# Designing a minibinder for peptide-methionine (S)-S-oxide reductase

The target is a bacterial peptide-methionine (S)-S-oxide reductase.

Target sequence: MTEMKYIGFGGGCHWCTEAVFQSIKGVDTVYQGWIGSIGDEREWSEAVLVRYNPDRVSLATLIEAHLLTHSSESNHSFRHKYRSAVYTMSTDENEQSSGIIKSLAAKTNTDYICQALPFRKFKSNVNVFLNYYQTRKDAPFCTRYIEPKLRITQQL

Starting binder: MKFEFEDLTEEDLELLKDYLENYGDDLDDEDLLEMLNALMNMEEITDEVKAMISKIKSKLKERNQ

The two are predicted to dock like this:
């Protein structure tokens, strides 16, 4: 019996990040909202919580999709509510995620600001924000901001 | 009551503000009307909320001229 896994991702816009992960085969459910970690990162920050089948998609693929589709190298993290992060469920997963980010940084010669942080809490956005791409595919926002990201994730 | 509206939290208001500021020209009338309805149904209409409502109404008016 394959057990589903959870992982969080933050640092993009809610509509874009939701659509990116909903497009990935092996991702079962995407919860759009806010995640808090520990210590200095305990404040609510933009995030999705992803439920996925690890037999169908790897953590490395999910992290790569995130890094390629948000401003993961920008010091324009002007908004303390848009931390560039992977939110992990255990110490082992944190070490694995940190290693994946470092490996991808070396492979692409990119200085990612994205951090692997411990997950502590999640709250959902109100309905007006949820499932935007699935319900509004023809909207100008989707054409301009979401479709280019989906073309990237289709290649993974 | 026959229908319910969720109250916007402080985080929700900041999110709407960010979307209007950063994506406003790419939010179509349906997007703007959804946001307007959510703002207008808040239990307390603060000065900040009034400013956001006015900005959305102005943008809708400009598009219908």
């Amino acid at each position: 019996m394959t057990e589903m896994k959870y992982i969080g991702f933050g640092g993009g816009c809610h509509w874009c990040t939701e659509a990116v992960f909903q497009s990935i085969k092996g991702v079962d459910t995407v919860y759009q909202g806010w995640i808090g970690s520990i210590g200095d990162e305990r404040e609510w920050s933009e995030a999705v919580l992803v439920r996925y089948n690890p037999d169908r998609v790897s953590l490395a693929t999910l992290i790569e999709a995130h890094l390629l589709t948000h401003s993961s190298e920008s010091n324009h993290s002007f908004r303390h509510k848009y931390r560039s992060a992977v939110y992990t469920m255990s110490t082992d997963e944190n070490e694995q995620s940190s290693g994946i980010i470092k490996s991808l940084a070396a492979k692409t010669n990119t200085d990612y600001i994205c951090q692997a942080l411990p997950f502590r809490k999640f709250k959902s956005n109100v309905n007006v924000f949820l499932n935007y791409y699935q319900t509004r595919k023809d909207a100008p926002f989707c054409t301009r901001y979401i479709e280019p990201k989906l073309r990237i994730t289709q290649q993974l | 009551m026959k229908f319910e509206f969720e109250d916007l939290t402080e985080e929700d208001l900041e999110l709407l503000k960010d979307y209007l500021e950063n994506y406003g020209d790419d939010l179509d009338d349906e997007d703007l009307l959804e946001m307007l309805n959510a703002l207008m149904n808040m239990e307390e209409i603060t000065d900040e909320v009034k400013a956001m409502i006015s900005k959305i109404k102005s943008k809708l008016k400009e598009r219908n001229q």

All structures and binding outcomes described here are computed predictions, not measurements.

## Helix 1 and the surface around target F129

Trial 1 makes the substitutions E6D+L16I. In the starting binder, loop residue E6 rests on target V126, and L16 in helix 1 lies against target F129. The pair is expected to enhance affinity and becomes the incumbent, the design on which the next trial builds. D6 has no lasting contact, while I16 still meets F129. The branched isoleucine may fit that ring better, but either substitution could be responsible.

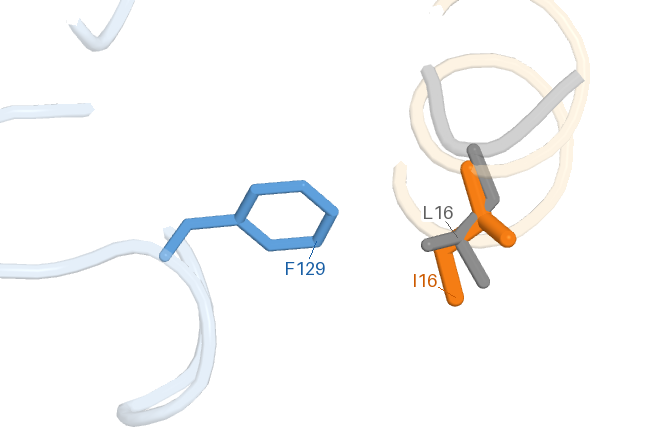
L16I beside target F129, with the old side chain gray, the new one orange and the target blue. The close-ups each come from a single predicted structure, whose polar contacts are dashed; the description keeps to bonds found in a majority of the models.

Trial 2, L15M, changes a leucine lying against target H14, W34 and F129. The modelled interaction gets stronger, and M15 is kept. Methionine exchanges target W34 for W15, and binder Y23 gains a contact with target C13. An unbranched, flexible chain probably settles more easily among these rings.

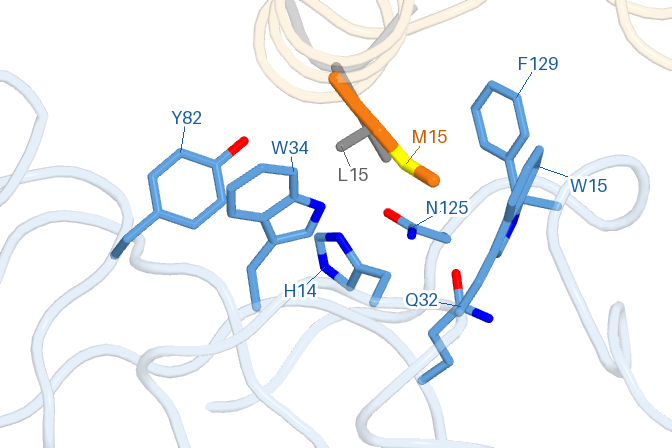
L15M among target H14, W15, W34 and F129.

## Polar contacts along both helices

Trial 3 tests Y19H+D26E in helix 1. Y19 touches target W15 and F141 and hydrogen-bonds to the backbone of H14 and W15. D26 forms a backbone hydrogen bond with target F141, a salt bridge with R144 and a hydrogen bond with Y145. The variant ranks worse and is dropped. H19 loses the bonds to the target backbone, and E26 loses the bond to Y145. Histidine may be too short, or glutamate too long.

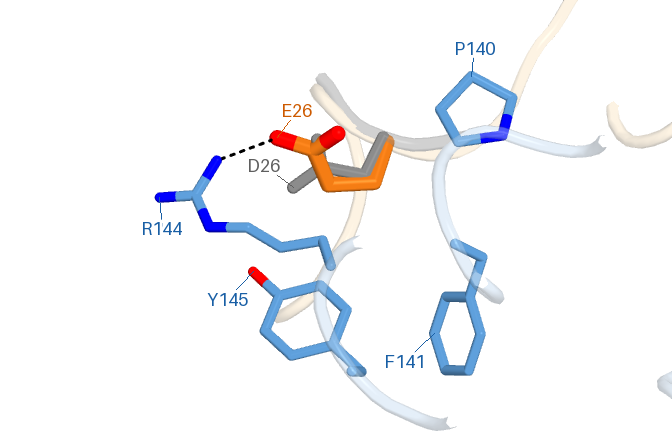
D26E beside target P140, F141, R144 and Y145.

In trial 4, E14A replaces a helix 1 glutamate paired with target K81. Predicted affinity is essentially unchanged, so the incumbent stays. A14 only grazes target Y82, but binder E11 takes up a salt bridge with K81, which may compensate.

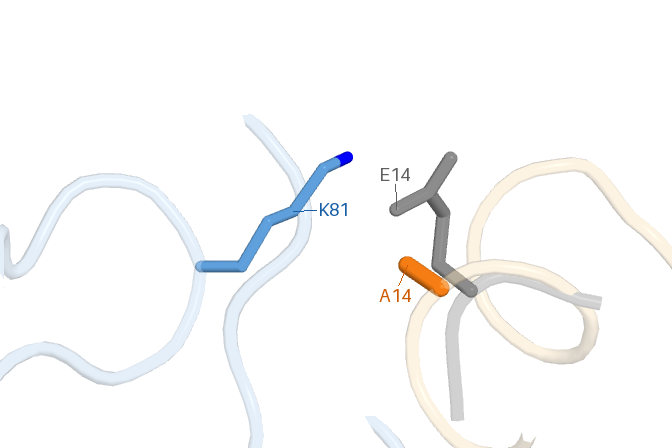
E14A next to target K81.

Trial 5 combines D26E+D31G. D26 engages target F141, R144 and Y145, while D31 in helix 2 hydrogen-bonds to target Y132 and pairs with R136. By the model, this variant is far less likely to bind. It cannot be placed reliably on the target. Because E26 allowed a defined complex in trial 3, suspicion falls on glycine, which removes the acidic side chain and can loosen a helix.

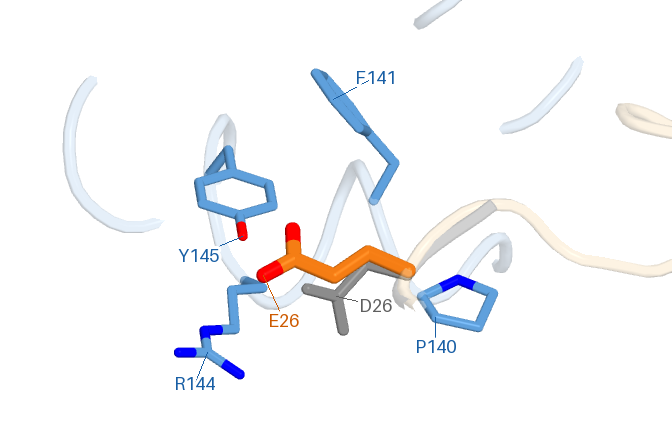
D26E overlaid on the incumbent's pose, near target F141, R144 and Y145.

Trial 6 makes D31N alone, at the same contact with target Y132 and R136. The design ranks far worse, with no dependable binding geometry. Asparagine has nearly the shape of aspartate but is neutral, suggesting that the charge facing R136 matters.

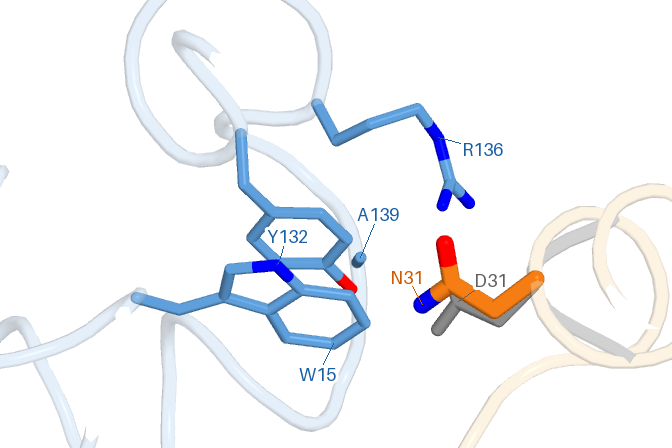
D31N overlaid on the incumbent's pose, near target Y132 and R136.

## The target's aromatic patches

Trial 7 introduces M15P where methionine meets target H14, W15 and F129. This is expected to reduce affinity sharply. The binder shifts, leaving P15 against target W34 and F129, and binder E11 loses its packing against target W34, W44 and K123. Proline lacks a backbone amide hydrogen and probably distorts helix 1.

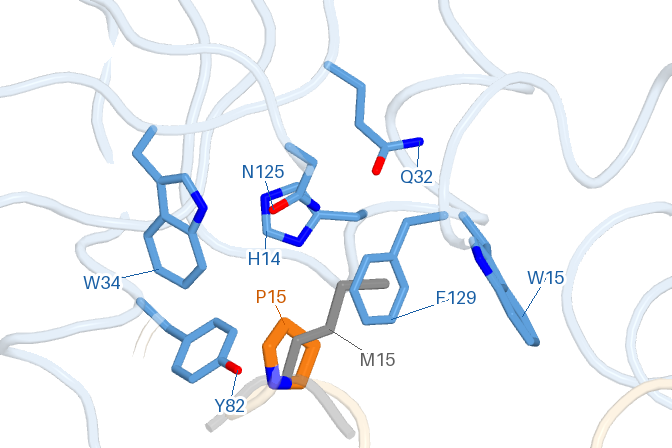
M15P among target H14, W15, W34 and F129.

Trial 8 is Y23F+D31E. Y23 in helix 1 lies against target C13, F141 and Y145, and D31 holds target Y132 and R136. The modelled interaction gets much weaker, and no trustworthy complex emerges. Glutamate keeps the charge but may overreach, or the tyrosine hydroxyl may be missed; the trial cannot separate these effects.

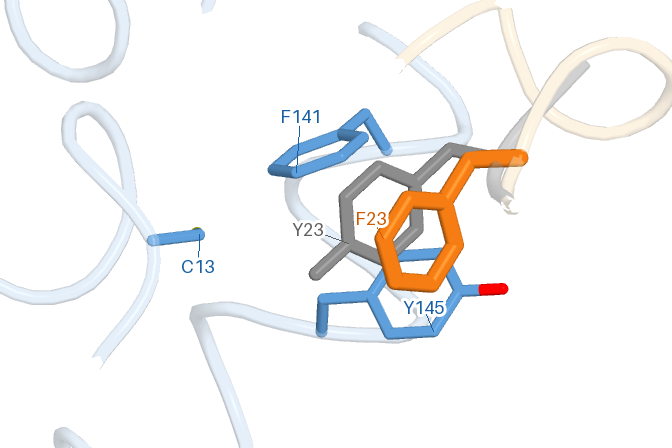
Y23F overlaid on the incumbent's pose, near target C13, F141 and Y145.

Trial 9, E11I, alters a helix 1 glutamate that lies along target W34 and W44 and forms a salt bridge with K123. The variant ranks far worse, and its placement is uncertain. Isoleucine offers nonpolar surface to the tryptophans but cannot pair with lysine, a plausible cause.

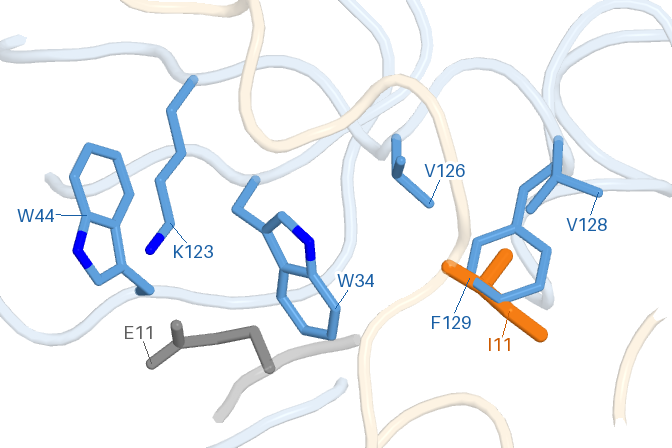
E11I overlaid on the incumbent's pose, near target W34, W44 and K123.

In trial 10, Y19K+E30Q changes the tyrosine bonded to the backbone of target H14 and W15, along with a helix 2 glutamate paired with target R136. Binding becomes less likely, by the model. K19 touches only target W15, and Q30 meets R136 without a salt bridge. Binder D12 and M15 also lose contacts, and binder D18 sits near the like charge of target E46. Lost polar bonds at either substituted site could contribute.

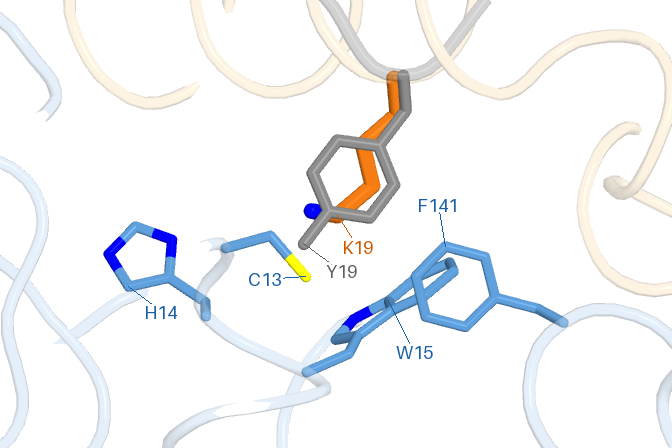
Y19K beside target C13, H14, W15 and F141.

Trial 11 tests E11Y+D31G, replacing the acids paired with target K123 and R136, respectively. Predicted affinity falls steeply, and the binder has no clear placement. Neither new residue can form a salt bridge, which fits the earlier single substitutions at both sites, though their shares here are unknown.

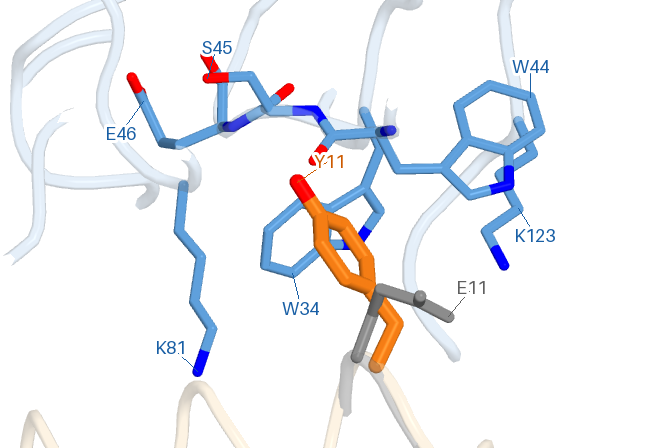
E11Y overlaid on the incumbent's pose, near target W34, W44 and K123.

Trial 12 makes M35Y in helix 2, where methionine leans on target W15. The result ranks far worse and yields no reliable structure of the complex. A broad, rigid ring may not fit where the flexible chain does.

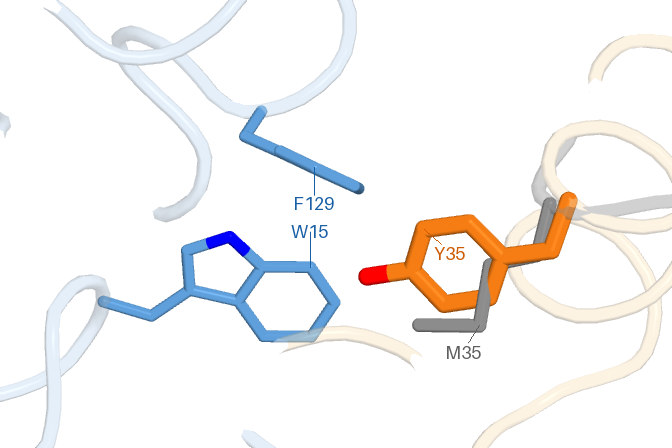
M35Y overlaid on the incumbent's pose, near target W15 and F129.

## The N-terminal loop and the length of helix 1

Trial 13 combines E4Y+E11L. Loop residue E4 has no persistent partner, whereas E11 contacts target W34, W44 and K123. The model finds binding much less likely and gives no firm geometry. Y4 may contribute, but the result again fits a need for negative charge at binder position 11.

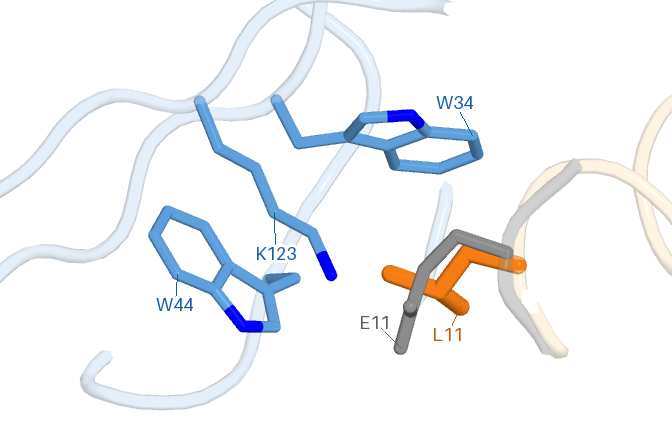
E11L overlaid on the incumbent's pose, near target W34, W44 and K123.

Trial 14 applies D12A+N22R to helix 1 of the incumbent, still the design from trial 2. D12 sits against target V126 and F129, and N22 brushes target F78 and Y145. The modelled interaction strengthens, making this the new incumbent. A12 only skims target W34, N125 and V126, R22 lightly touches target Y82 and Y145, and binder M35 gains a contact with target F129. Removing a charge from a nonpolar surface may help, as may the helical preference of both new residues, but neither substitution is tested alone.

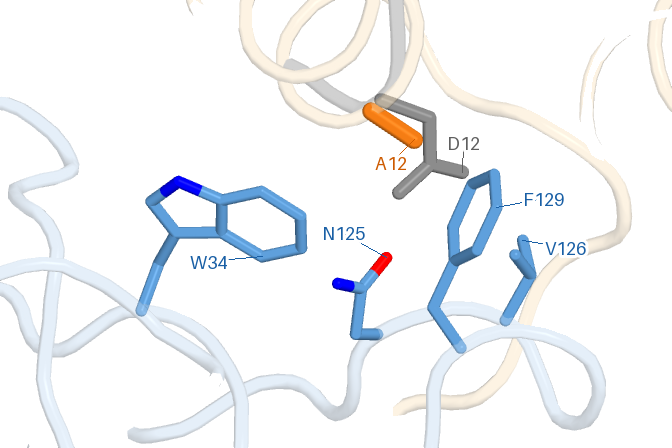
D12A beside target W34, N125, V126 and F129.

Trial 15, F3Q+A12Y, changes a loop phenylalanine resting on target L49 and F122, and the alanine near target V126. The pair is expected to reduce affinity and is not kept. Q3 has no stable contact, while Y12 reaches target V126 and F129. Binder M15, D18 and Y19 lose contacts with target H14, K81 and F141, respectively. The cause may be a lost hydrophobic anchor, or extra bulk nudging helix 1.

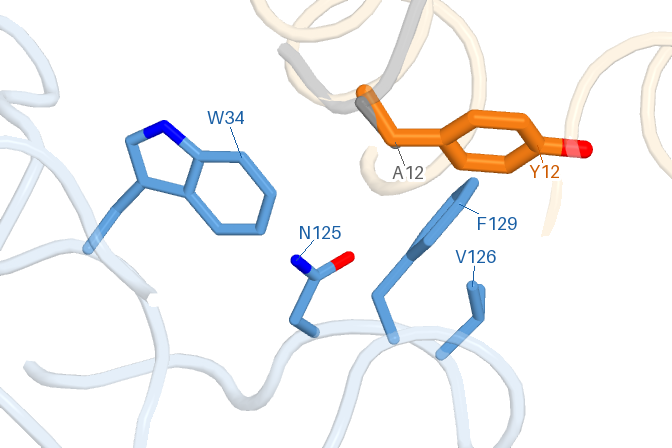
A12Y beside target W34, N125, V126 and F129.

In trial 16, D6E restores the starting residue at a loop position that now has no regular target partner. The variant ranks about the same, and D6 stays. E6 finds no partner either, which hints that L16I mattered more in trial 1, although the surrounding sequence has since changed.

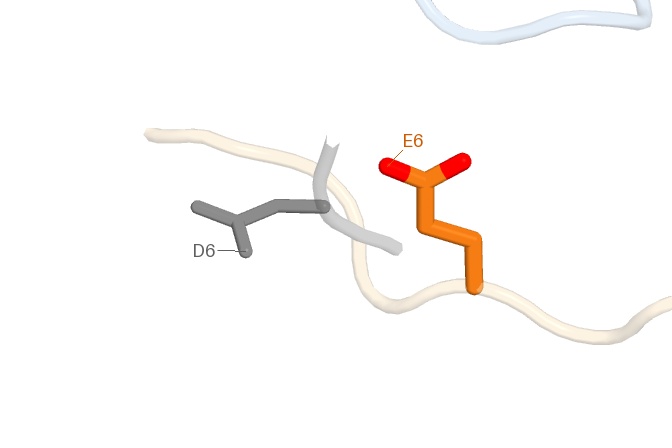
D6E with the incumbent overlaid on the variant's pose and no target residue close enough to draw.

Trial 17 makes Y19R. The tyrosine contacts target C13, W15 and F141 and bonds to the backbone of H14 and W15. Expected affinity holds level, so the incumbent remains. R19 keeps the C13 and W15 contacts and adds a salt bridge to target E46 and a hydrogen bond to Y82. Meanwhile binder M15 loses target W15, and binder D18 loses contacts with target K81 and Y82 and sits near the acidic E46. The new bonds, which neither histidine nor lysine makes here, plausibly offset the losses.

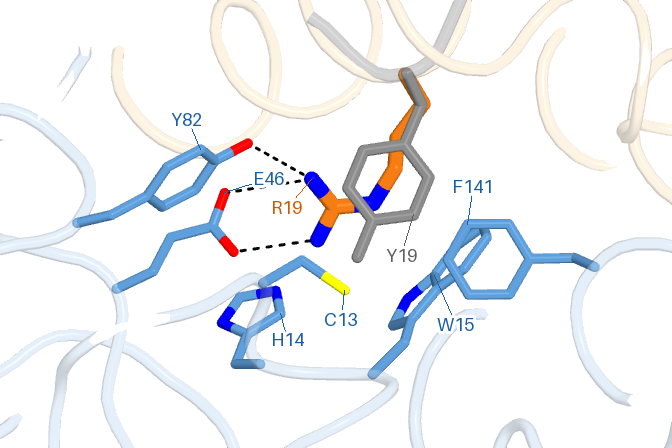
Y19R among target C13, W15, E46, Y82 and F141.

Trial 18 tests D7L+D26E. Loop residue D7 grazes target V126, and D26 bonds to target F141, R144 and Y145. The modelled interaction weakens greatly, and the variant is discarded. With no credible placement, contacts cannot explain the result. Every variant carrying D26E ranks worse, but each also carries another substitution.

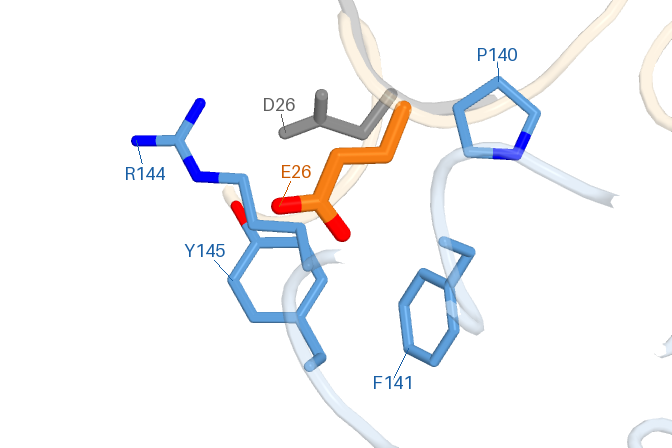
D26E overlaid on the incumbent's pose, near target P140, F141, R144 and Y145.

## The whole interface

The best design comes from trial 14. It carries E6D+D12A+L15M+L16I+N22R, ranks far better than the start and has a confidently predicted interface.

Final binder: MKFEFDDLTEEALEMIKDYLERYGDDLDDEDLLEMLNALMNMEEITDEVKAMISKIKSKLKERNQ

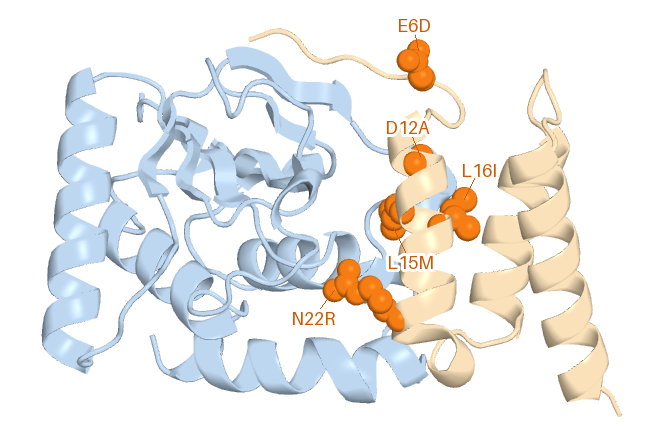
The final complex, with the target pale blue, the binder pale orange and side chains that differ from the start as orange spheres.

The predictions favor a binder that covers target W15, F129 and F141 with well-fitted hydrophobic side chains: flexible methionines at positions 15 and 35, an aliphatic residue at 16, and tyrosines at 19 and 23. Position 19 appears to need both packing and polar bonds, which arginine can also supply. Binder F3 adds a nonpolar contact with target L49 and F122, and alanine at 12 is favored together with arginine at 22.

Around this center, the predictions favor acids facing the target's basic residues. The clearest cases are binder E11 with target K123 and binder D31 with target R136; support for D26 opposite target R144 is less direct. Binder positions 6 and 14 tolerate the changes tried. The changes to avoid, by the model, are removing the charge at 11 or 31, placing proline at 15 or tyrosine at 35, and probably lengthening the aspartate at 26.